# Recognition of a putative acetyltransferase by a minibinder

The surface covered by the binder lay on a putative bacterial acetyltransferase and combined loops with parts of neighboring strands and helices. The binder was a helical protein of 84 residues. All structures and binding outcomes described here were computed, not measured.

Target sequence: MKQINIREAQPNEYKALGQLMLRVFSSLEGFPSRAEHPTYYALLDNVGKLNEKVSTEILVARSTDNELLGGVVFVGNMQDYSSKGVTTTIQNASGIRLLVVSLAARGQGVGKALTEACLQRARGLGSQQMILHTTQAMKVAWGMYERMGFARLPSLDFRQGDLMVYGFYLDL

Starting binder: SLTAAEAIEEGKRALAQILRENPEIAAKFGLSPAFVLNMTPKQFRKLIALMFRLHREDPELARSPSFRAAIRRLAPYKDRVLGR

Structure prediction before any mutation:
């Protein structure tokens, strides 16, 4: 079994991770373009800025050959999950944002390993739930979350332009 | 003298007590005493950095007697927690 090394990203890895997110997300059928959602793409252009949030940790998955396999943003306190919205008031919960797996690394359990690393961190903080959002454009991630036991939480759904963004939770 | 690890643990205990005494500070930062006690060293360093930055840069918090008292109680730990 090939070993997946998951750890916190170093600052010199932020640009590569953001570019991976840009490549993978923008390639998804139905995902908005930069012209349609410029602030979202600006976030991906500077993903390291999320590390300024107190409870946030940016994680990378590396192969034994030090190849970047994927990444994720762990949010320990939902106040740090977004700049606004109902999610910032959820008590005793952690969040997952921006899970990405490189196309070449698909099918090797990288997404599950990154998600499990977030679950471990949430349990360490004493969080009672893990919260995340995804879209139908991210079919692989959606299926993986359901298999891991995440359930729909429709009260957290919102629209981002013409895109529906769907809320999920897992009890910890 | 305190090591960095000891300063982090003592600072967490001090801040947890400050939050118990000052619910408005707890609400402002979205924190509970338990959450602070469970923070990683890196998360706690970021929180201390934020609180002292707001003391310098946010006029409303800088004038708050309870926030100023909190900053004074955390000051002994600041440099060791931040690695300075």
């Amino acid at each position: 079994m090939k070993q997946i090394n998951i750890r916190e990203a170093q600052p010199n890895e932020y640009k590569a991770l953001g570019q991976l997110m840009l490549r993978v997300f923008s390639s998804l059928e139905g995902f908005p373009s930069r012209a349609e959602h410029p602030t979202y793409y600006a976030l991906l252009d500077n993903v390291g800025k999320l590390n300024e949030k107190v409870s946030t940790e940016i994680l990378v998955a590396r192969s034994t050959d030090n190849e970047l396999l994927g990444g994720v943003v762990f949010v320990g306190n939902m106040q740090d999950y977004s700049s606004k919205g109902v999610t910032t008031t959820i008590q005793n919960a952690s969040g997952i944002r921006l899970l990405v797996v490189s196309l070449a690394a698909r099918g090797q359990g990288v997404g599950k390993a990154l998600t499990e690393a977030c679950l471990q961190r949430a349990r360490g903080l004493g969080s009672q739930q893990m919260i995340l959002h995804t879209t139908q454009a991210m079919k692989v991630a959606w299926g993986m979350y359901e298999r891991m036991g995440f359930a729909r939480l429709p009260s957290l759904d919102f629209r981002q332009g013409d895109l529906m963004v769907y809320g999920f939770y897992l009890d910890l | 003298s305190l090591t960095a690890a000891e300063a982090i643990e003592e600072g967490k205990r001090a801040l947890a007590q400050i939050l118990r005494e000052n619910p408005e500070i707890a609400a402002k930062f979205g924190l509970s005493p338990a959450f602070v006690l469970n923070m990683t060293p890196k998360q706690f360093r970021k929180l201390i950095a934020l609180m002292f930055r707001l003391h310098r840069e946010d006029p409303e918090l800088a004038r708050s007697p309870s926030f100023r008292a909190a900053i004074r109680r955390l000051a002994p730990y600041k440099d060791r927690v931040l690695g300075r």

In the starting model, the binder's fourth helix lay along the target's N51 to T56 and reached its E8, while the third helix rested against the target's G76, N77 and L125. Each mutant was made from, and compared with, the baseline, meaning the best design up to that point.

## 1. K46N

With K to N at position 46, predicted binding weakened sharply. The binder's K46 had rested on the target's V54 and hydrogen-bonded to the backbone of its N51, K53 and T56. The mutant could not be placed reliably. Asparagine is short and neutral, and probably could not replace an ammonium group reaching several carbonyl oxygens.

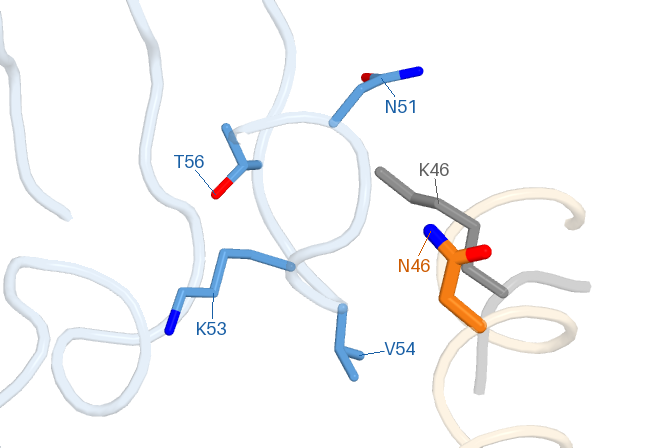
The binder's K46N substitution, old side chain gray and new orange, with the target's N51, K53, V54 and T56 in blue. Here and below, any dashes link polar atoms that lie close in one sampled model; the text goes by what most predictions agree on, which may be fewer bonds.

## 2. L47P

Carrying L to P at position 47, the binder was predicted to attach less firmly. Leucine had lain against the target's V54, which proline only grazed. Despite some new contacts elsewhere, the binder's G30 and Q43 lost hydrogen bonds to the target's Q79 and S55, respectively. Proline may also have distorted the fourth helix.

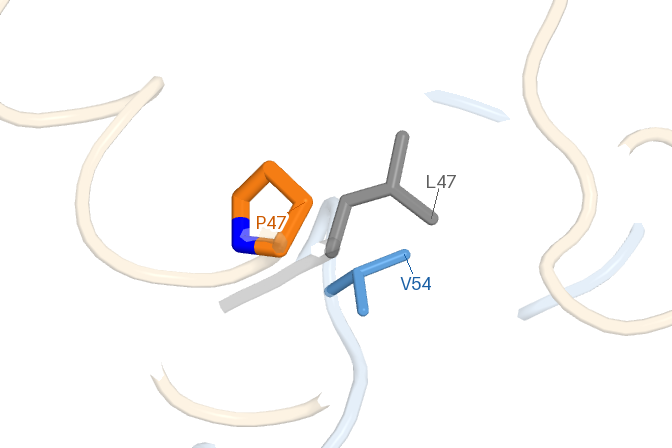
The binder's L47P substitution near the target's V54.

## 3. K28R and Q43L

With K to R at position 28 and Q to L at position 43 in place, modelled binding was far weaker than for the baseline. The binder's K28 had only brushed the target's Q79, whereas Q43 had touched the target's S55 and hydrogen-bonded to its backbone. No dependable complex emerged, and neither substitution could be blamed individually.

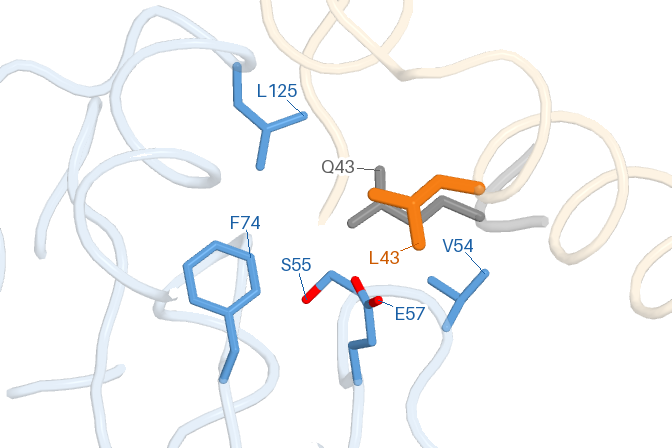
The binder's Q43L substitution with the target's V54, S55, E57, F74 and L125.

## 4. L47Q

Carrying L to Q at position 47, the binder formed a weaker predicted interaction than the baseline did. Glutamine made little contact with the target's V54, and the binder's Q43 lost its hold on the target's S55. Since glutamine suits helices, this suggested that leucine's nonpolar fit mattered in itself.

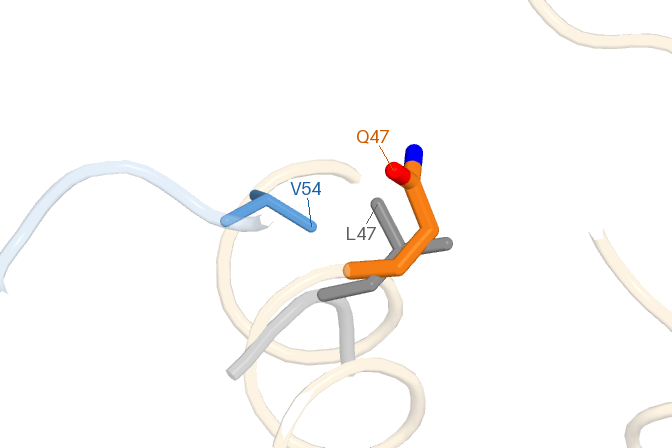
The binder's L47Q substitution beside the target's V54.

## 5. Q43M

Carrying Q to M at position 43, the binder was predicted to bind better than the baseline. Methionine gave up the hydrogen bond to the target's S55 but stayed against that residue, and also reached the target's E57 and L125. Wider coverage by a flexible, nonpolar chain apparently outweighed the lost bond. This mutant became the baseline.

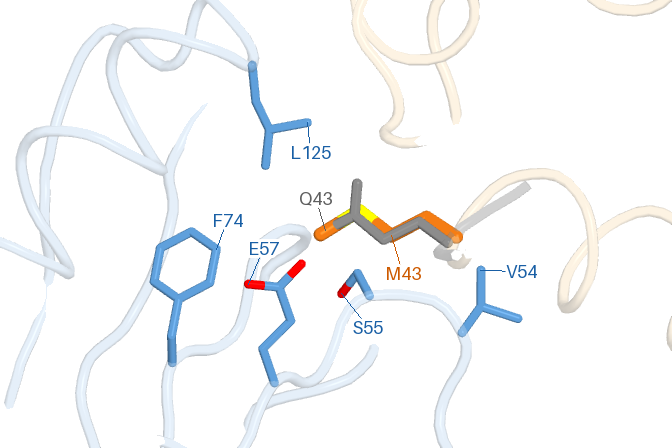
The binder's Q43M substitution among the target's V54, S55, E57, F74 and L125.

## 6. L15V and L31F

Owing to L to V at position 15 and L to F at position 31, the modelled complex strengthened. Position 15 had no lasting target contact before or after. In the loop, L31 had just skimmed the target's N77, whereas F31 spread over the target's V54, N77 and Q79. The binder's F29 gained a backbone hydrogen bond to Q79, while G30 lost its bond to N77. The ring was a plausible cause, but was never tested alone. Both substitutions were kept.

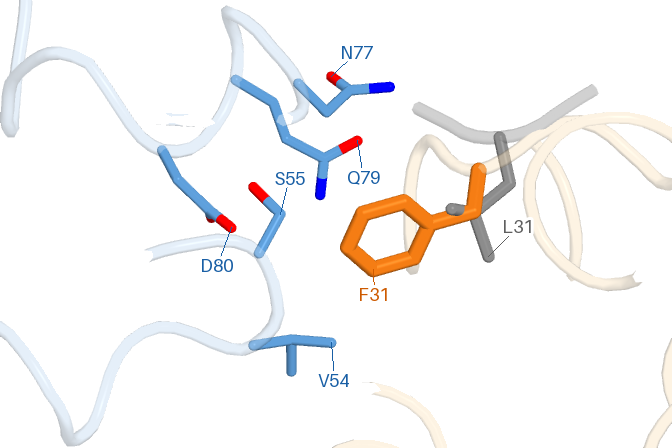
The binder's L31F substitution with the target's V54, S55, N77, Q79 and D80.

## 7. M39Q

With M to Q at position 39, predicted binding weakened. Both side chains at this loop position made only marginal contact with the target's V54 and L125, and the binder's L50 actually gained contact with V54. The contacts did not explain the decline.

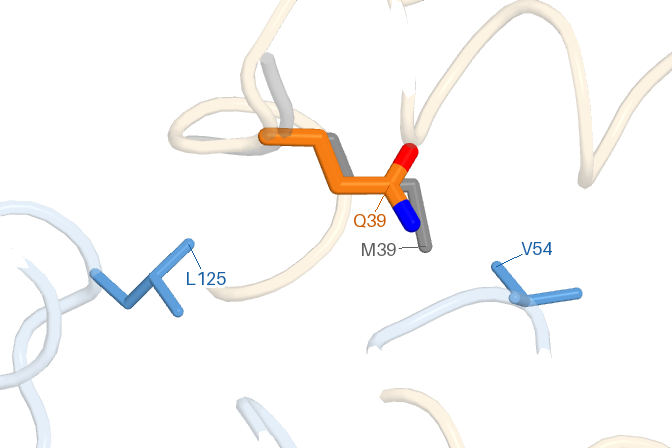
The binder's M39Q substitution near the target's V54 and L125.

## 8. N38M

Carrying N to M at position 38, the binder was expected to attach about as firmly as before. Asparagine, in the third helix, had touched the target's L125 and hydrogen-bonded to its backbone. Methionine kept only the packing, its nonpolar surface perhaps offsetting the lost bond. The baseline retained N38.

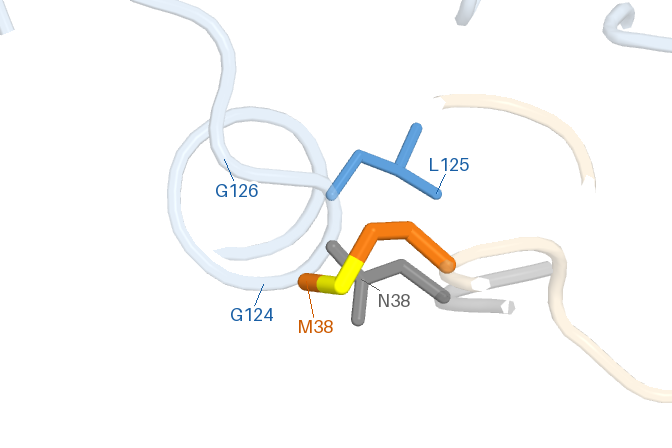
The binder's N38M substitution beside the target's G124, L125 and G126.

## 9. F35L

With F to L at position 35 in place, computed binding was weaker than for the baseline. From the third helix, the ring had spanned the target's S55, G76, N77 and L125, whereas leucine reached only N77. The binder's F29 and F31 also let go of the target's Q79. Leucine seemed too small to cover this patch.

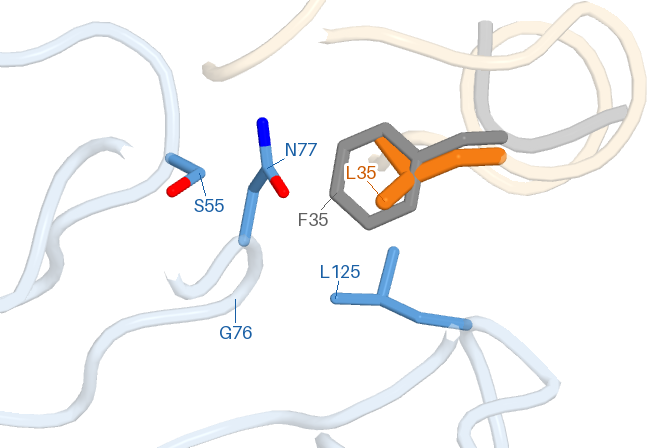
The binder's F35L substitution with the target's S55, G76, N77 and L125.

## 10. K46F and L50M

Carrying K to F at position 46 and L to M at position 50, the binder formed a much weaker predicted interaction than the baseline did. Its placement on the target became uncertain. The binder's L50 had scarcely met the target's V54, while K46 had hydrogen-bonded to the surrounding backbone and to the target's N51 side chain. Phenylalanine cannot donate such bonds, a likely explanation, although the pairing left it unproven.

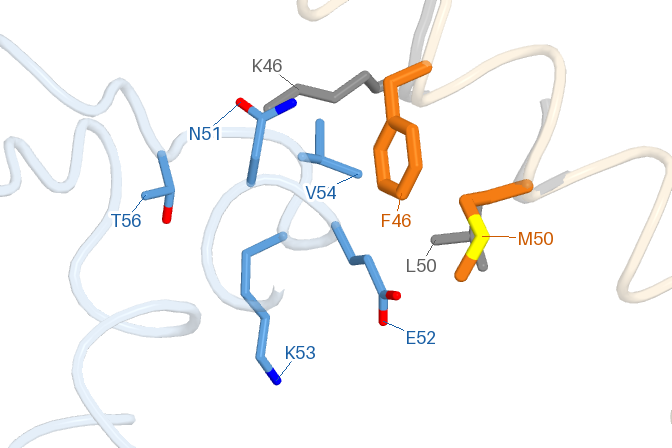
The binder's K46F and L50M substitutions, laid onto the baseline's pose, with the target's N51, E52, K53, V54 and T56.

## 11. F35M

Carrying F to M at position 35, the binder was predicted to bind worse than the baseline. Like leucine, methionine retained only the target's N77, and the binder's F29 and F31 again released the target's Q79. A flexible nonpolar chain was apparently no substitute for a broad, flat ring.

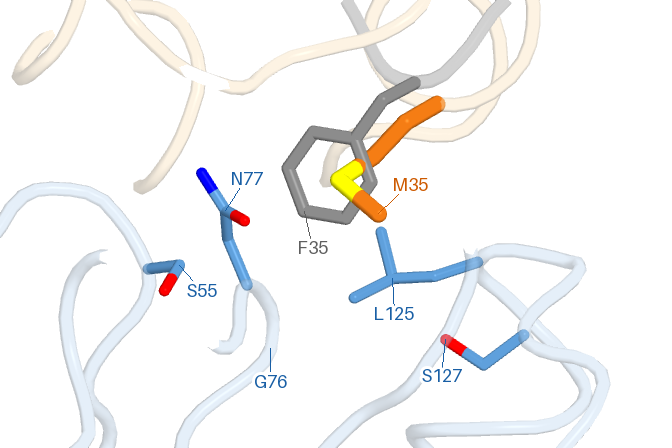
The binder's F35M substitution with the target's S55, G76, N77, L125 and S127.

## 12. F29K

Owing to F to K at position 29, the modelled complex weakened. The backbone hydrogen bond from this second-helix position moved from the target's Q79 to its N77, and the binder's F31 lost contact with both. Because F29 had bonded through its backbone, its ring may have helped indirectly by positioning the adjoining loop.

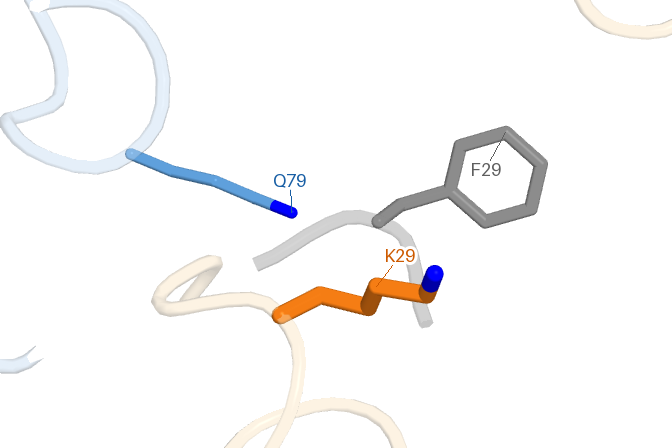
The binder's F29K substitution near the target's Q79, with the old binder laid onto the new pose.

## 13. T40Y

With T to Y at position 40, predicted binding improved. Threonine, in the loop before the fourth helix, had hardly reached the target's E57. Tyrosine lay against the target's R121, G124 and L125 and hydrogen-bonded to the R121 backbone, while the binder's M43 gained the target's F74. A long ring with a polar tip appeared well suited to this helical edge. The substitution entered the baseline.

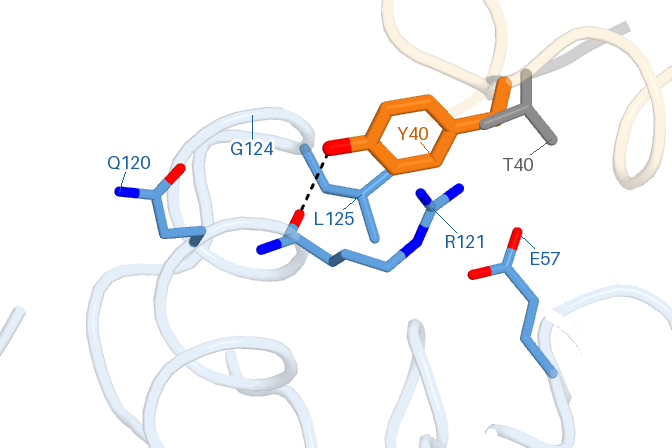
The binder's T40Y substitution with the target's E57, Q120, R121, G124 and L125.

## 14. L47W

Carrying L to W at position 47, the binder was predicted to attach less firmly. In this baseline, leucine made only light contact with the target's V54, whereas tryptophan pressed against it. The added contact did not account for the loss. Together with proline and glutamine, the result suggested a preference for a medium-sized nonpolar residue.

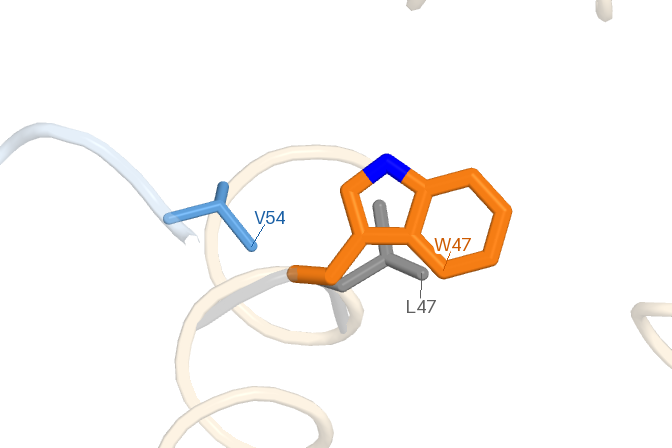
The binder's L47W substitution against the target's V54.

## 15. K42V

With K to V at position 42 in place, computed binding was about the same as for the baseline. Lysine, in the fourth helix, had formed a salt bridge with the target's E8. Valine lost it but touched the target's E8 and E57, so the charge pair seemed replaceable. K42 stayed.

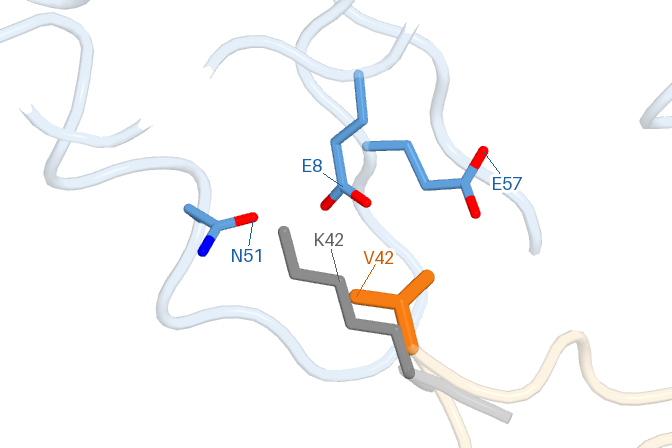
The binder's K42V substitution with the target's E8, N51 and E57.

## 16. K46Q

Carrying K to Q at position 46, the binder formed a weaker predicted interaction than the baseline did. Glutamine still rested on the target's V54 and hydrogen-bonded to the K53 and V54 backbone, but lost the target's N51 and T56, though the binder's K42 picked up N51. Longer than asparagine but still neutral, it seemed to mimic lysine only partly.

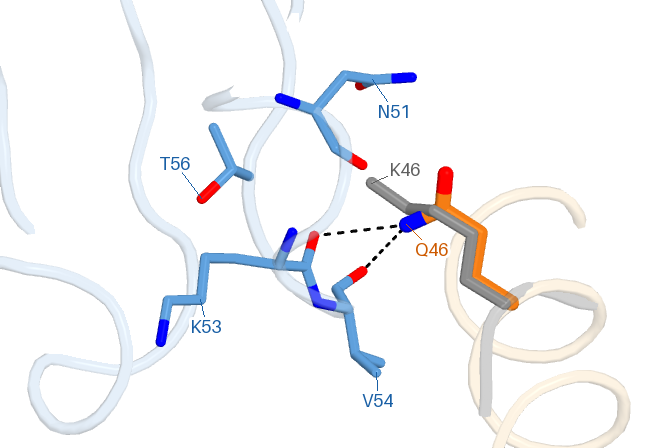
The binder's K46Q substitution with the target's N51, K53, V54 and T56.

## 17. M43E

Carrying M to E at position 43, the binder was predicted to bind far worse than the baseline. Methionine had contacted the target's S55, E57, F74 and L125, and glutamate kept only S55. A carboxylate was probably costly beside both nonpolar side chains and the like-charged E57.

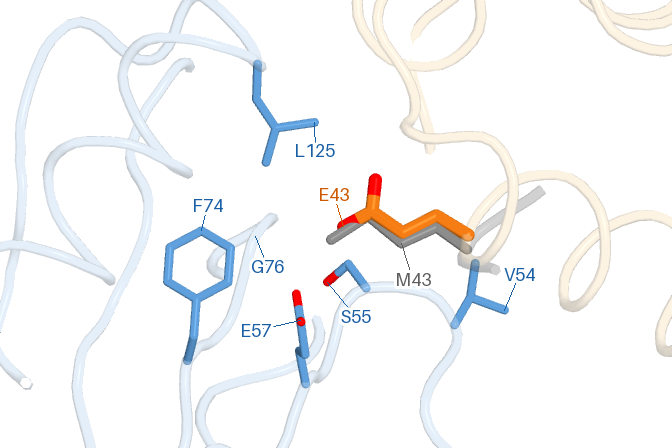
The binder's M43E substitution among the target's V54, S55, E57, F74, G76 and L125.

## 18. F35T

Owing to F to T at position 35, the modelled complex weakened. Small, polar threonine kept no persistent contact with the target's S55, G76, N77 or L125, again suggesting that this patch needed the ring's breadth.

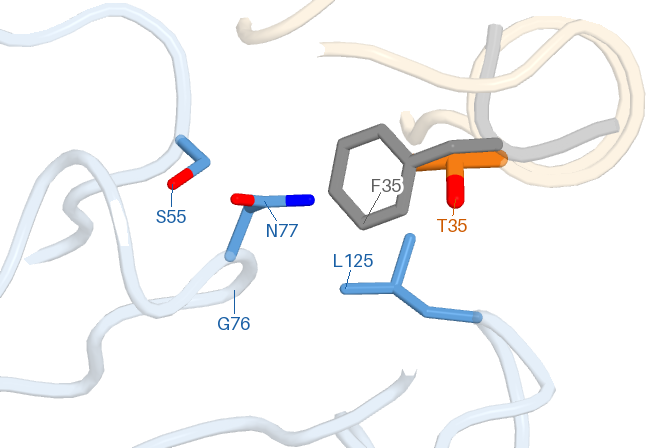
The binder's F35T substitution with the target's S55, G76, N77 and L125.

## The resulting design

The best design was mutant 13, carrying L15V, L31F, T40Y and Q43M. Its interface was modelled with confidence, and its predicted binding far exceeded that of the starting binder.

Final binder: SLTAAEAIEEGKRAVAQILRENPEIAAKFGFSPAFVLNMYPKMFRKLIALMFRLHREDPELARSPSFRAAIRRLAPYKDRVLGR

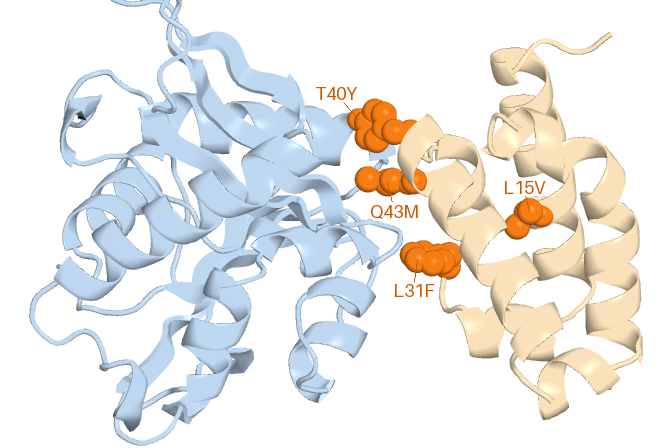
The whole final complex, target pale blue and binder pale orange, with side chains that differ from the start as orange spheres.

## What the target wanted

The predictions favored a lysine at binder position 46, hydrogen-bonding to the backbone of the target's N51, K53 and T56, next to broad packing contacts. The binder's F35 covered the target's S55, G76, N77 and L125, flexible M43 reached the target's F74 and L125, and Y40 added packing and a hydrogen bond at the target's R121. The binder's F31 extended coverage to the target's V54, N77 and Q79, although its benefit was seen only together with V15.

In the binder, the models also preferred to keep F29, M39 and L47, while positions 38 and 42 each tolerated a nonpolar replacement. They disfavored neutral residues at 46, smaller nonaromatic ones at 35, negative charge at 43, and proline, glutamine or tryptophan at 47. Nonpolar character alone was no guarantee at 43, since leucine there, paired with R28, fared very poorly.